The target was a PqqD family protein from an unclassified Sphingomonas.

Target sequence: MDIAPDAIIVRTSEALATEVDGEVVLIRIEDGVYFGLDQIGTEIWRRLAAPKQVSVLFEELREHFEGDSGRIEQETLAFLAELAENRLVLPA

Starting nanobody binder, numbered sequentially along the chain: QVQLQESGGGLVQAGGSLRLSCTYSGQTSDIYAMGWFRQAPGKERETVATIYNAYGRTQYADAVKGRFTISRDNAKDTVYLEMNSLKPEDTAVYYCASRRSRFFSESSYNWGQGTQVTVSS

Predicted complex (target, then binder):
């Protein structure tokens, strides 16, 4: 799934979120499937609490993490695609 | 597949220091995270420290925070665990691990063979 930098991503209303030991757990309402996020996934999910343009998300993550900017963008796009494939986020 | 080789284990007195090394090779471009785990006799394997490749973030078990440091040397394809202020309860086999699966806590690791660390009082 290709997600453009100018796309706006929103969380689905069809999942519940909770935290266990500082890491987010998502529960997809339709079938009760759990998705545990690691520390990086949790940080990205928190930044999607309101609609977020992908390029703005990248800028926030580059400021927050001290890693390689190009690698961060590539990995974050892969995560957003996985979330979309699992119906946890949507384009706005 | 990623191949992992640990070294640097041994016997050390309480309060001492040790540095573990883990050299990695093979299909390393897809590594999302690397880490150190440990297993004491009769106990389950537990996470010690994790380093996230692209993001530069480290994460530690509460029991080792402030005493252990994970780091990565890209030039040597090596991950380190600096262990300071060692205690007898740190005695365990320490395993290097790599992880390709990203962002989700349910993931499989590729494991090294392990290196014994023994801390005497």
């Amino acid at each position: 799934m290709d997600i453009a930098p100018d796309a706006i991503i929103v969380r689905t209303s069809e999942a519940l979120a909770t935290e266990v030991d500082g890491e987010v757990v998502l529960i997809r309402i339709e079938d009760g499937v759990y998705f545990g996020l690691d520390q990086i996934g949790t940080e990205i999910w928190r930044r999607l609490a309101a609609p977020k343009q992908v390029s703005v998300l990248f800028e926030e993550l580059r400021e927050h993490f001290e890693g390689d900017s190009g690698r961060i963008e590539q990995e974050t796009l892969a995560f957003l695609a996985e979330l979309a494939e699992n119906r946890l986020v949507l384009p706005a | 597949q990623v191949q992992l080789q640990e070294s640097g284990g041994g016997l050390v007195q309480a309060g001492g220091s040790l540095r573990l090394s883990c050299t990695y090779s093979g299909q390393t471009s897809d590594i999302y995270a690397m880490g150190w785990f440990r297993q004491a006799p009769g106990k389950e394997r537990e996470t010690v420290a994790t380093i996230y490749n692209a993001y530069g973030r480290t994460q530690y078990a509460d029991a080792v925070k402030g005493r252990f440091t994970i780091s990565r040397d890209n030039a040597k394809d090596t991950v380190y665990l600096e262990m300071n202020s060692l205690k007898p309860e740190d005695t365990a086999v320490y395993y290097c691990a790599s992880r390709r699966s990203r962002f989700f806590s349910e993931s499989s690791y590729n494991w090294g063979q392990g290196t014994q660390v023994t801390v005497s009082s």

All structures and binding outcomes here were predicted by computation, and none was measured.

## Mutant 1: positions 56 and 59

Replacing G with P at position 56 and Q with Y at position 59 greatly weakened predicted binding. In the binder's CDR2, G56 had grazed target G67, while Q59 had hydrogen-bonded to target E23 and rested against Q39. The mutant could not be placed reliably on the target, leaving the cause open. The starting design was retained.

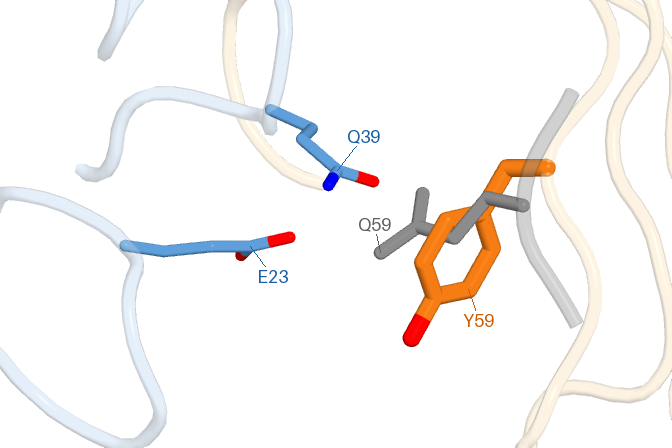
Q to Y at position 59 near target E23 and Q39, with the old side chain gray, the new one orange and target residues blue. Only one of the repeated predictions is pictured each time, with dashes for its possible hydrogen bonds; the description keeps to bonds found in a majority of the models.

## Mutant 2: positions 52 and 104

For Y to L at position 52 with F to L at position 104, the prediction was impaired binding. Binder L52 kept target I40 but lost Q39. In CDR3, F104 had covered target F35, L37, F79 and E82, whereas L104 lay along G36, L37 and D38. The smaller side chains may have covered less surface, and neither was kept.

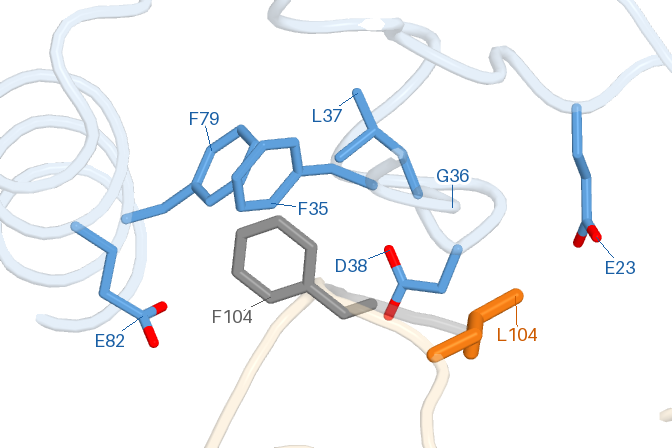
F to L at position 104, with target F35, L37, D38 and F79.

## Mutant 3: positions 52 and 102

Y to F at position 52 with R to H at position 102 gave a binder expected to surpass the best design so far. Binder F52 added target D38 to its contacts with Q39 and I40. Where R102 had formed a salt bridge to target E75, H102 hydrogen-bonded to D38 and E75 and touched I40 and F79.

CDR3 also shifted: binder F103 took over the largely hydrophobic patch around target F35, L37 and F79, and F104 moved beside target G36. A compact polar ring at 102 may have favored this arrangement, although neither replacement was tested alone. Both were carried forward.

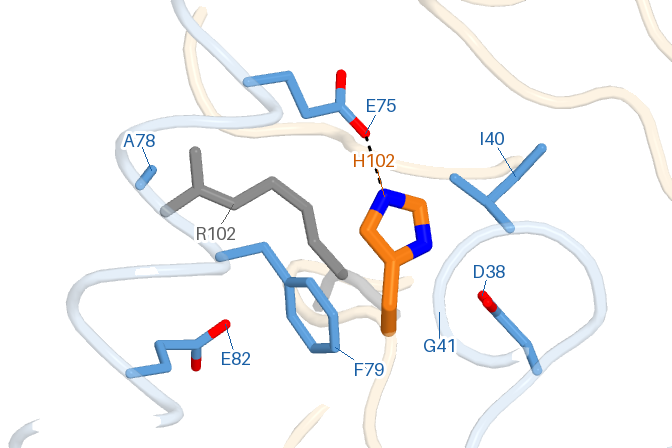
R to H at position 102, with target D38, I40, E75 and F79.

## Mutant 4: positions 102 and 103

H to V at position 102 with F to Y at position 103 was classed as strongly reducing predicted affinity. Binder V102 lost the hydrogen bonds to target D38 and E75, retaining only F79. Y103 merely skimmed target F35 through D38, perhaps because its hydroxyl suited the hydrophobic patch poorly. The pair was discarded.

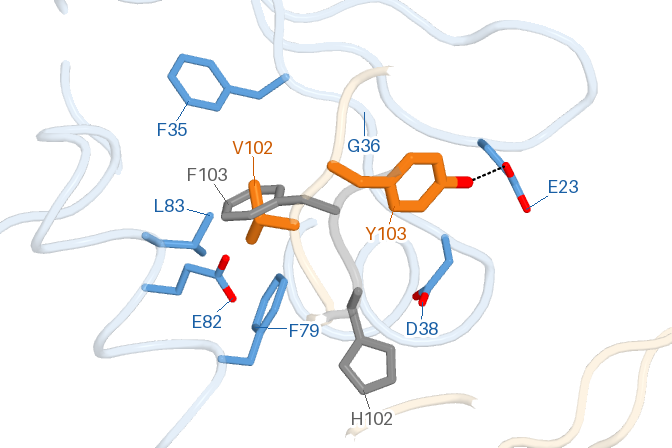
H to V at position 102 and F to Y at position 103, with target F35, D38 and F79.

## Mutant 5: positions 32 and 104

Y to K at position 32 with F to P at position 104 seemed to hurt modelled binding. Binder K32 touched target E75, as tyrosine had. Proline has no backbone NH to donate, and P104 lost the backbone hydrogen bond to target G36, along with contact to E23. The mutant was set aside.

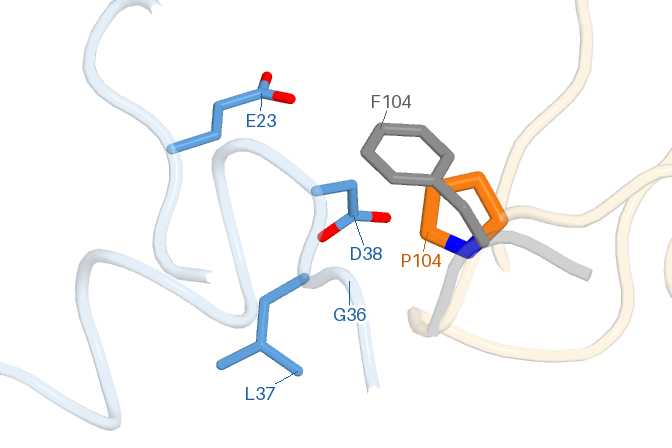
F to P at position 104, with target E23, G36, L37 and D38.

## Mutant 6: position 32

Y to K at position 32 alone strengthened predicted binding and was kept, implicating proline in the preceding loss. This CDR1 residue still leaned on target E75, while binder H102 lost its hydrogen bond to that glutamate. The contacts did not explain the gain, though a positive charge near an acidic surface may have helped.

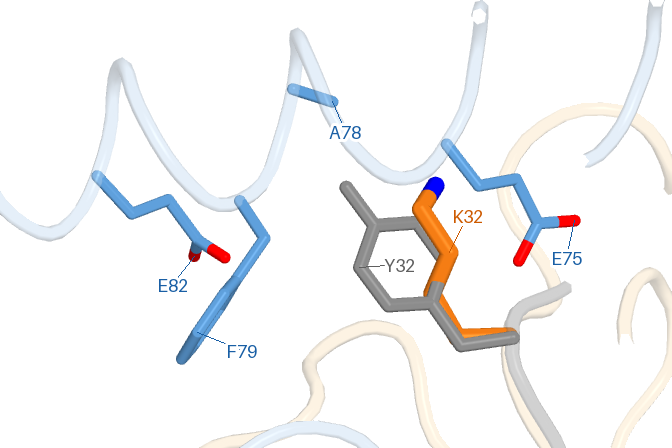
Y to K at position 32, with target E75, F79 and E82.

## Mutant 7: positions 34 and 55

Modelling M to L at position 34 with Y to F at position 55 indicated improved binding. Binder residue 34 had no lasting target contact in either form. F55 gave up tyrosine's hydrogen bonding to target T76 but stayed against I40, F65, I72 and E75, and binder H102 regained its bond to E75. The hydroxyl thus appeared dispensable in this mostly nonpolar site. Credit could not be divided, and both replacements were kept.

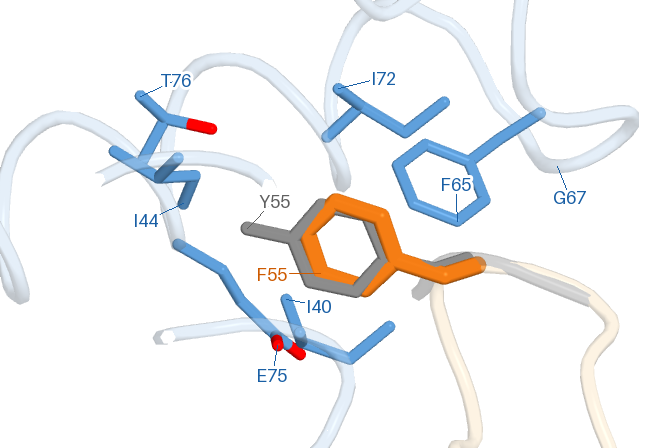
Y to F at position 55, with target I40, F65, I72 and T76.

## Mutant 8: positions 57 and 103

R to S at position 57 with F to L at position 103 was predicted to make a far poorer binder than the best design so far. Binder residue 57 exchanged a hydrogen bond to the target H64 backbone for one to Q39, and L103 fell short of target L88. Binder Q59 and F104 also lost target E23. Neither replacement was adopted.

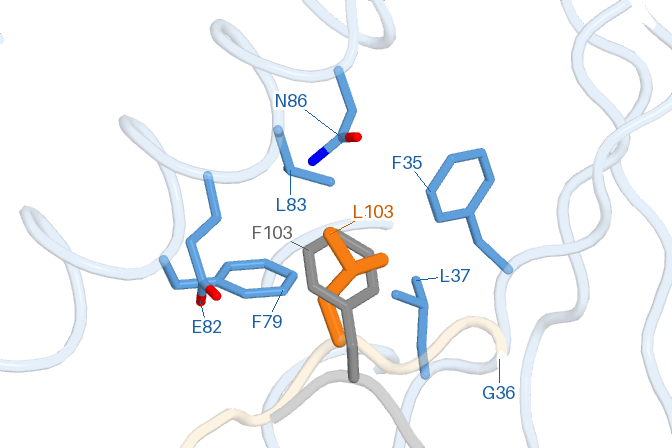
F to L at position 103, with target F35, L37, F79 and L83.

## Mutant 9: positions 103 and 104

F to L at both positions 103 and 104 was classed as roughly neutral for predicted affinity. Binder L103 lost target L83 and L88 but still covered F35, L37, F79 and E82. L104 lost target E23 but preserved the backbone bond to G36. These remaining contacts apparently sufficed in this pairing, but the best design so far stood.

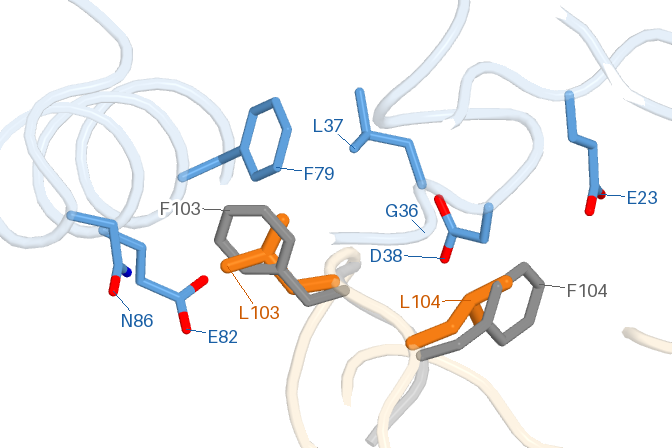
F to L at positions 103 and 104, with target G36, L37, F79 and E82.

## Mutant 10: positions 55 and 103

F to V at position 55 with F to L at position 103 appeared to damage computed binding severely. No dependable complex emerged, and the pair was dropped. Valine may have been too short to fill the site among target I40, F65 and I72, but its effect was not isolated.

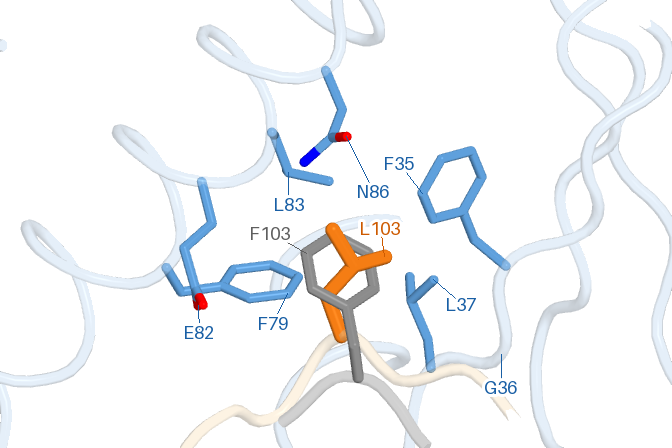
F to L at position 103, with target F35, L37, F79 and E82.

## Mutant 11: positions 55 and 99

F to P at position 55 with R to Y at position 99 sharply weakened predicted binding and was rejected. The replacements removed the ring against target I40, F65 and I72 and the salt bridge to target D38. Either loss could have mattered, but the mutant's placement was too uncertain to tell.

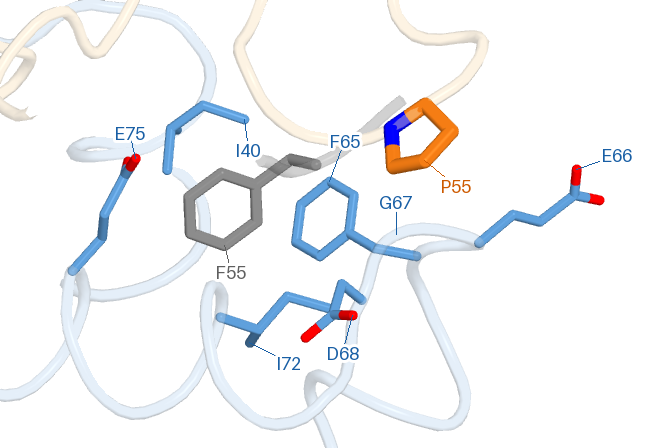
F to P at position 55, overlaid on the earlier design's pose, with target I40, F65 and I72.

## Mutant 12: position 103

For F to L at position 103 alone, the prediction was greatly impaired binding, so phenylalanine stayed. Leucine reached the same target residues, although binder Q59 and F104 lost target E23, as in mutant 8. Because mutant 9 had tolerated L103 beside L104, the cost apparently depended on the neighboring residue, in a way the contacts did not fully explain.

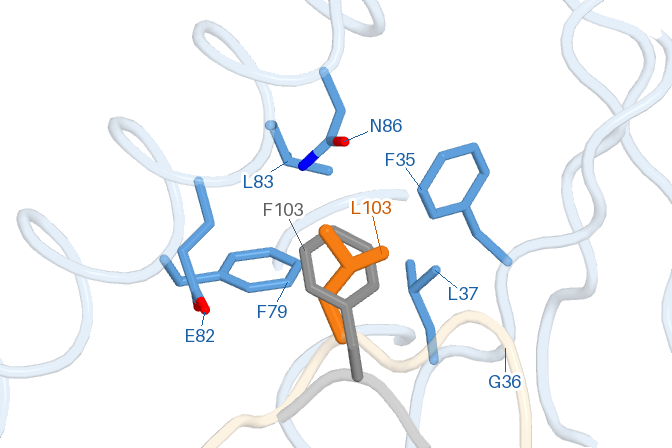
F to L at position 103, with target F35, L37, E82 and L83.

## Mutant 13: positions 54 and 58

A to P at position 54 with T to I at position 58 gave a binder expected to fall well below the best design so far. Binder P54 added target I72 to R71 and E75, while I58 lost a marginal contact with target Q39. Binder K32 gained a salt bridge to target E75, but hydrogen bonds from binder Q59 to E23 and H102 to E75 disappeared. These losses may have outweighed the gains, and the pair was dropped.

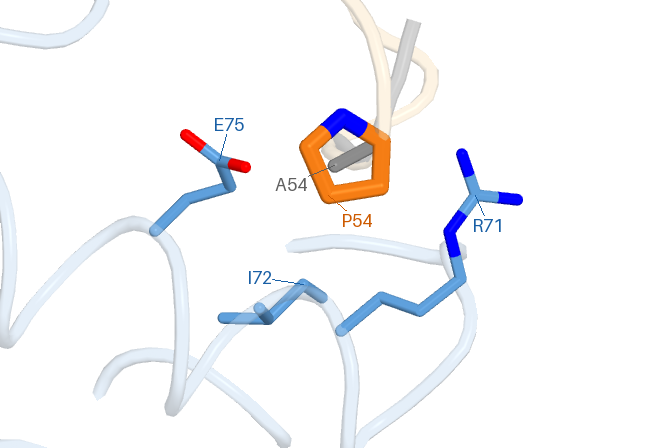
A to P at position 54, with target R71, I72 and E75.

## Mutant 14: positions 32 and 57

K to H at position 32 with R to V at position 57 was rated about neutral for computed affinity and was not adopted. Binder H32 still met target E75. V57 kept target F65 without the hydrogen bond to H64, while binder A54 gained a backbone bond to target D68, possibly compensating.

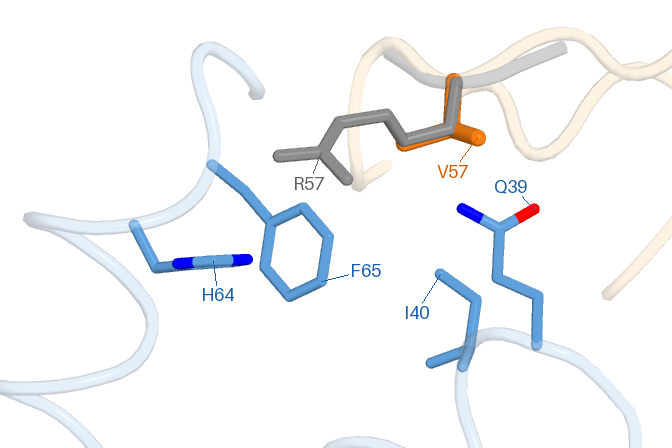
R to V at position 57, with target H64 and F65.

## Mutant 15: position 52

F to I at position 52 seemed very harmful to modelled binding. The binder's ring had lain across target D38, Q39 and I40, and the mutant yielded no trustworthy arrangement. A branched side chain may have fitted this surface less well than a flat ring. F52 was retained.

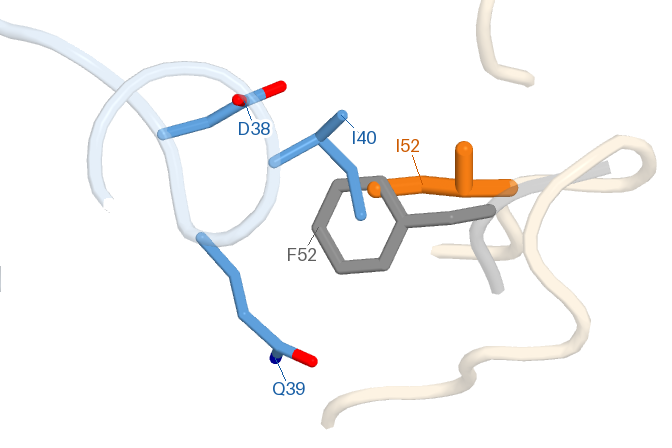
F to I at position 52, with target D38, Q39 and I40.

## Mutant 16: position 104

F to L at position 104 left predicted binding essentially unchanged. Leucine lost target E23 but preserved the backbone bond to G36 and contact with L37 and D38, suggesting that backbone pairing mattered more here than the ring. Without a gain, F104 stayed.

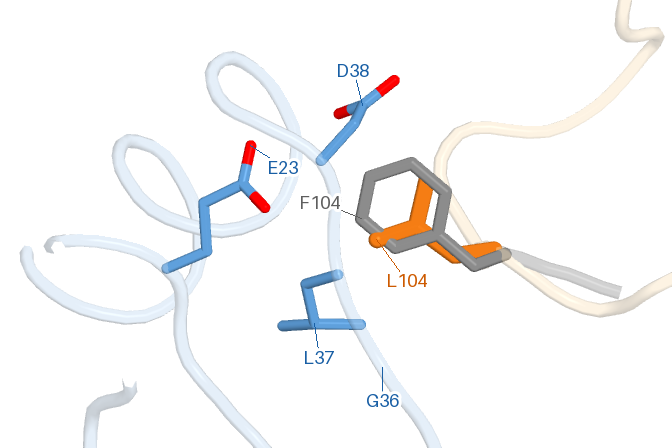
F to L at position 104, with target E23, G36, L37 and D38.

## Mutant 17: positions 54 and 103

Modelling A to I at position 54 with F to E at position 103 indicated severely impaired binding, with no reliable complex. Isoleucine may have crowded target R71 and E75, while glutamate would have brought a negative charge into the hydrophobic patch beside target E82. Both were discarded.

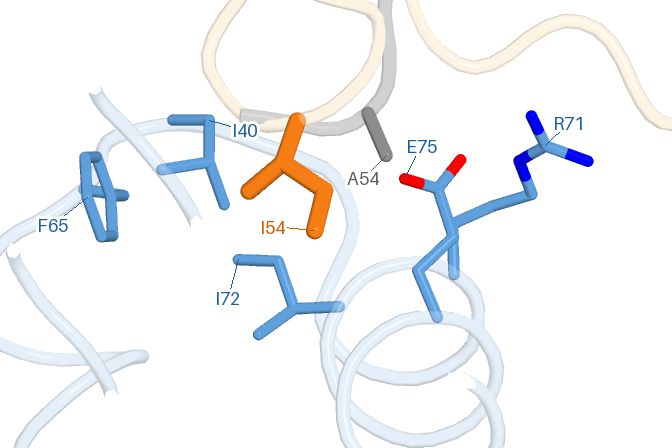
A to I at position 54, overlaid on the earlier design's pose, with target R71, I72 and E75.

## Mutant 18: positions 31 and 103

I to L at position 31 with F to W at position 103 was predicted to make a much poorer binder and was not kept. Binder residue 31 still only brushed target E75. W103 retained phenylalanine's partners and added target N86. The contacts did not explain the loss, though the larger ring may have fitted awkwardly.

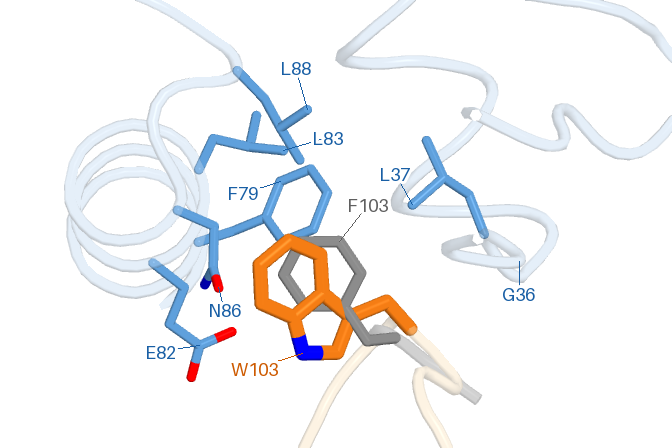
F to W at position 103, with target L37, F79, N86 and L88.

## Mutant 19: positions 52 and 57

F to H at position 52 with R to S at position 57 was classed as greatly lowering predicted affinity. Binder H52 lost target Q39, and S57 hydrogen-bonded to Q39 instead of H64. Binder S101 lost its bond to target E82, and F103 lost target L88. The more polar ring may have packed less well, but serine could also have contributed. Neither was kept.

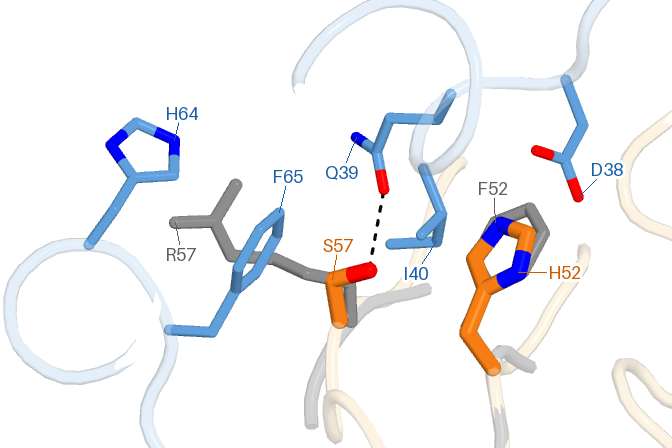
F to H at position 52 and R to S at position 57, with target Q39, I40, H64 and F65.

## What the predictions favored

Mutant 7 was the best design overall, with predicted binding far better than at the start. It carried Y to K at position 32, M to L at position 34, Y to F at positions 52 and 55, and R to H at position 102.

Final sequence: QVQLQESGGGLVQAGGSLRLSCTYSGQTSDIKALGWFRQAPGKERETVATIFNAFGRTQYADAVKGRFTISRDNAKDTVYLEMNSLKPEDTAVYYCASRRSHFFSESSYNWGQGTQVTVSS

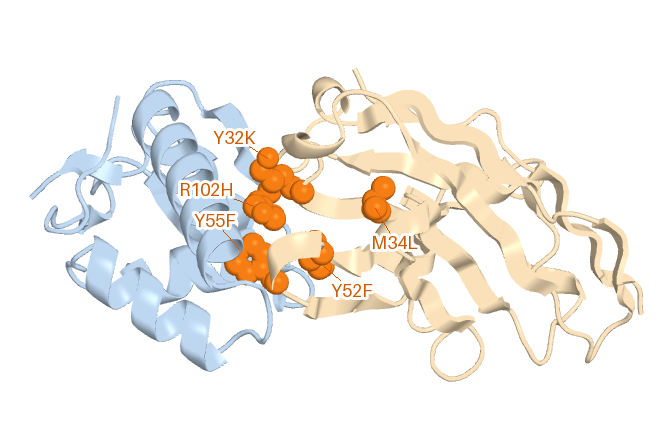
The final complex, with the target pale blue, the binder pale orange and side chains differing from the start as orange spheres.

The predictions favored phenylalanines carrying the interface: binder F52 across target D38 to I40, F55 among target I40, F65 and I72, and F103 on target F35, L37, F79, L83 and L88. Around them, basic or polar binder residues met the target's acids, with K32 beside E75, R99 paired with D38, H102 bridging D38 and E75, Q59 bonded to E23 and S101 to E82. Binder position 104 accepted phenylalanine or leucine in the final design, with its backbone bonded to target G36.

The clearest things the predictions disfavored were isoleucine at 52, proline at 104, and leucine at 103 unless 104 was also leucine. Polar, charged or larger residues at 103, nonaromatic residues at 55, serine at 57 and prolines at 54 to 56 also accompanied large predicted losses, although each was tested only alongside another replacement.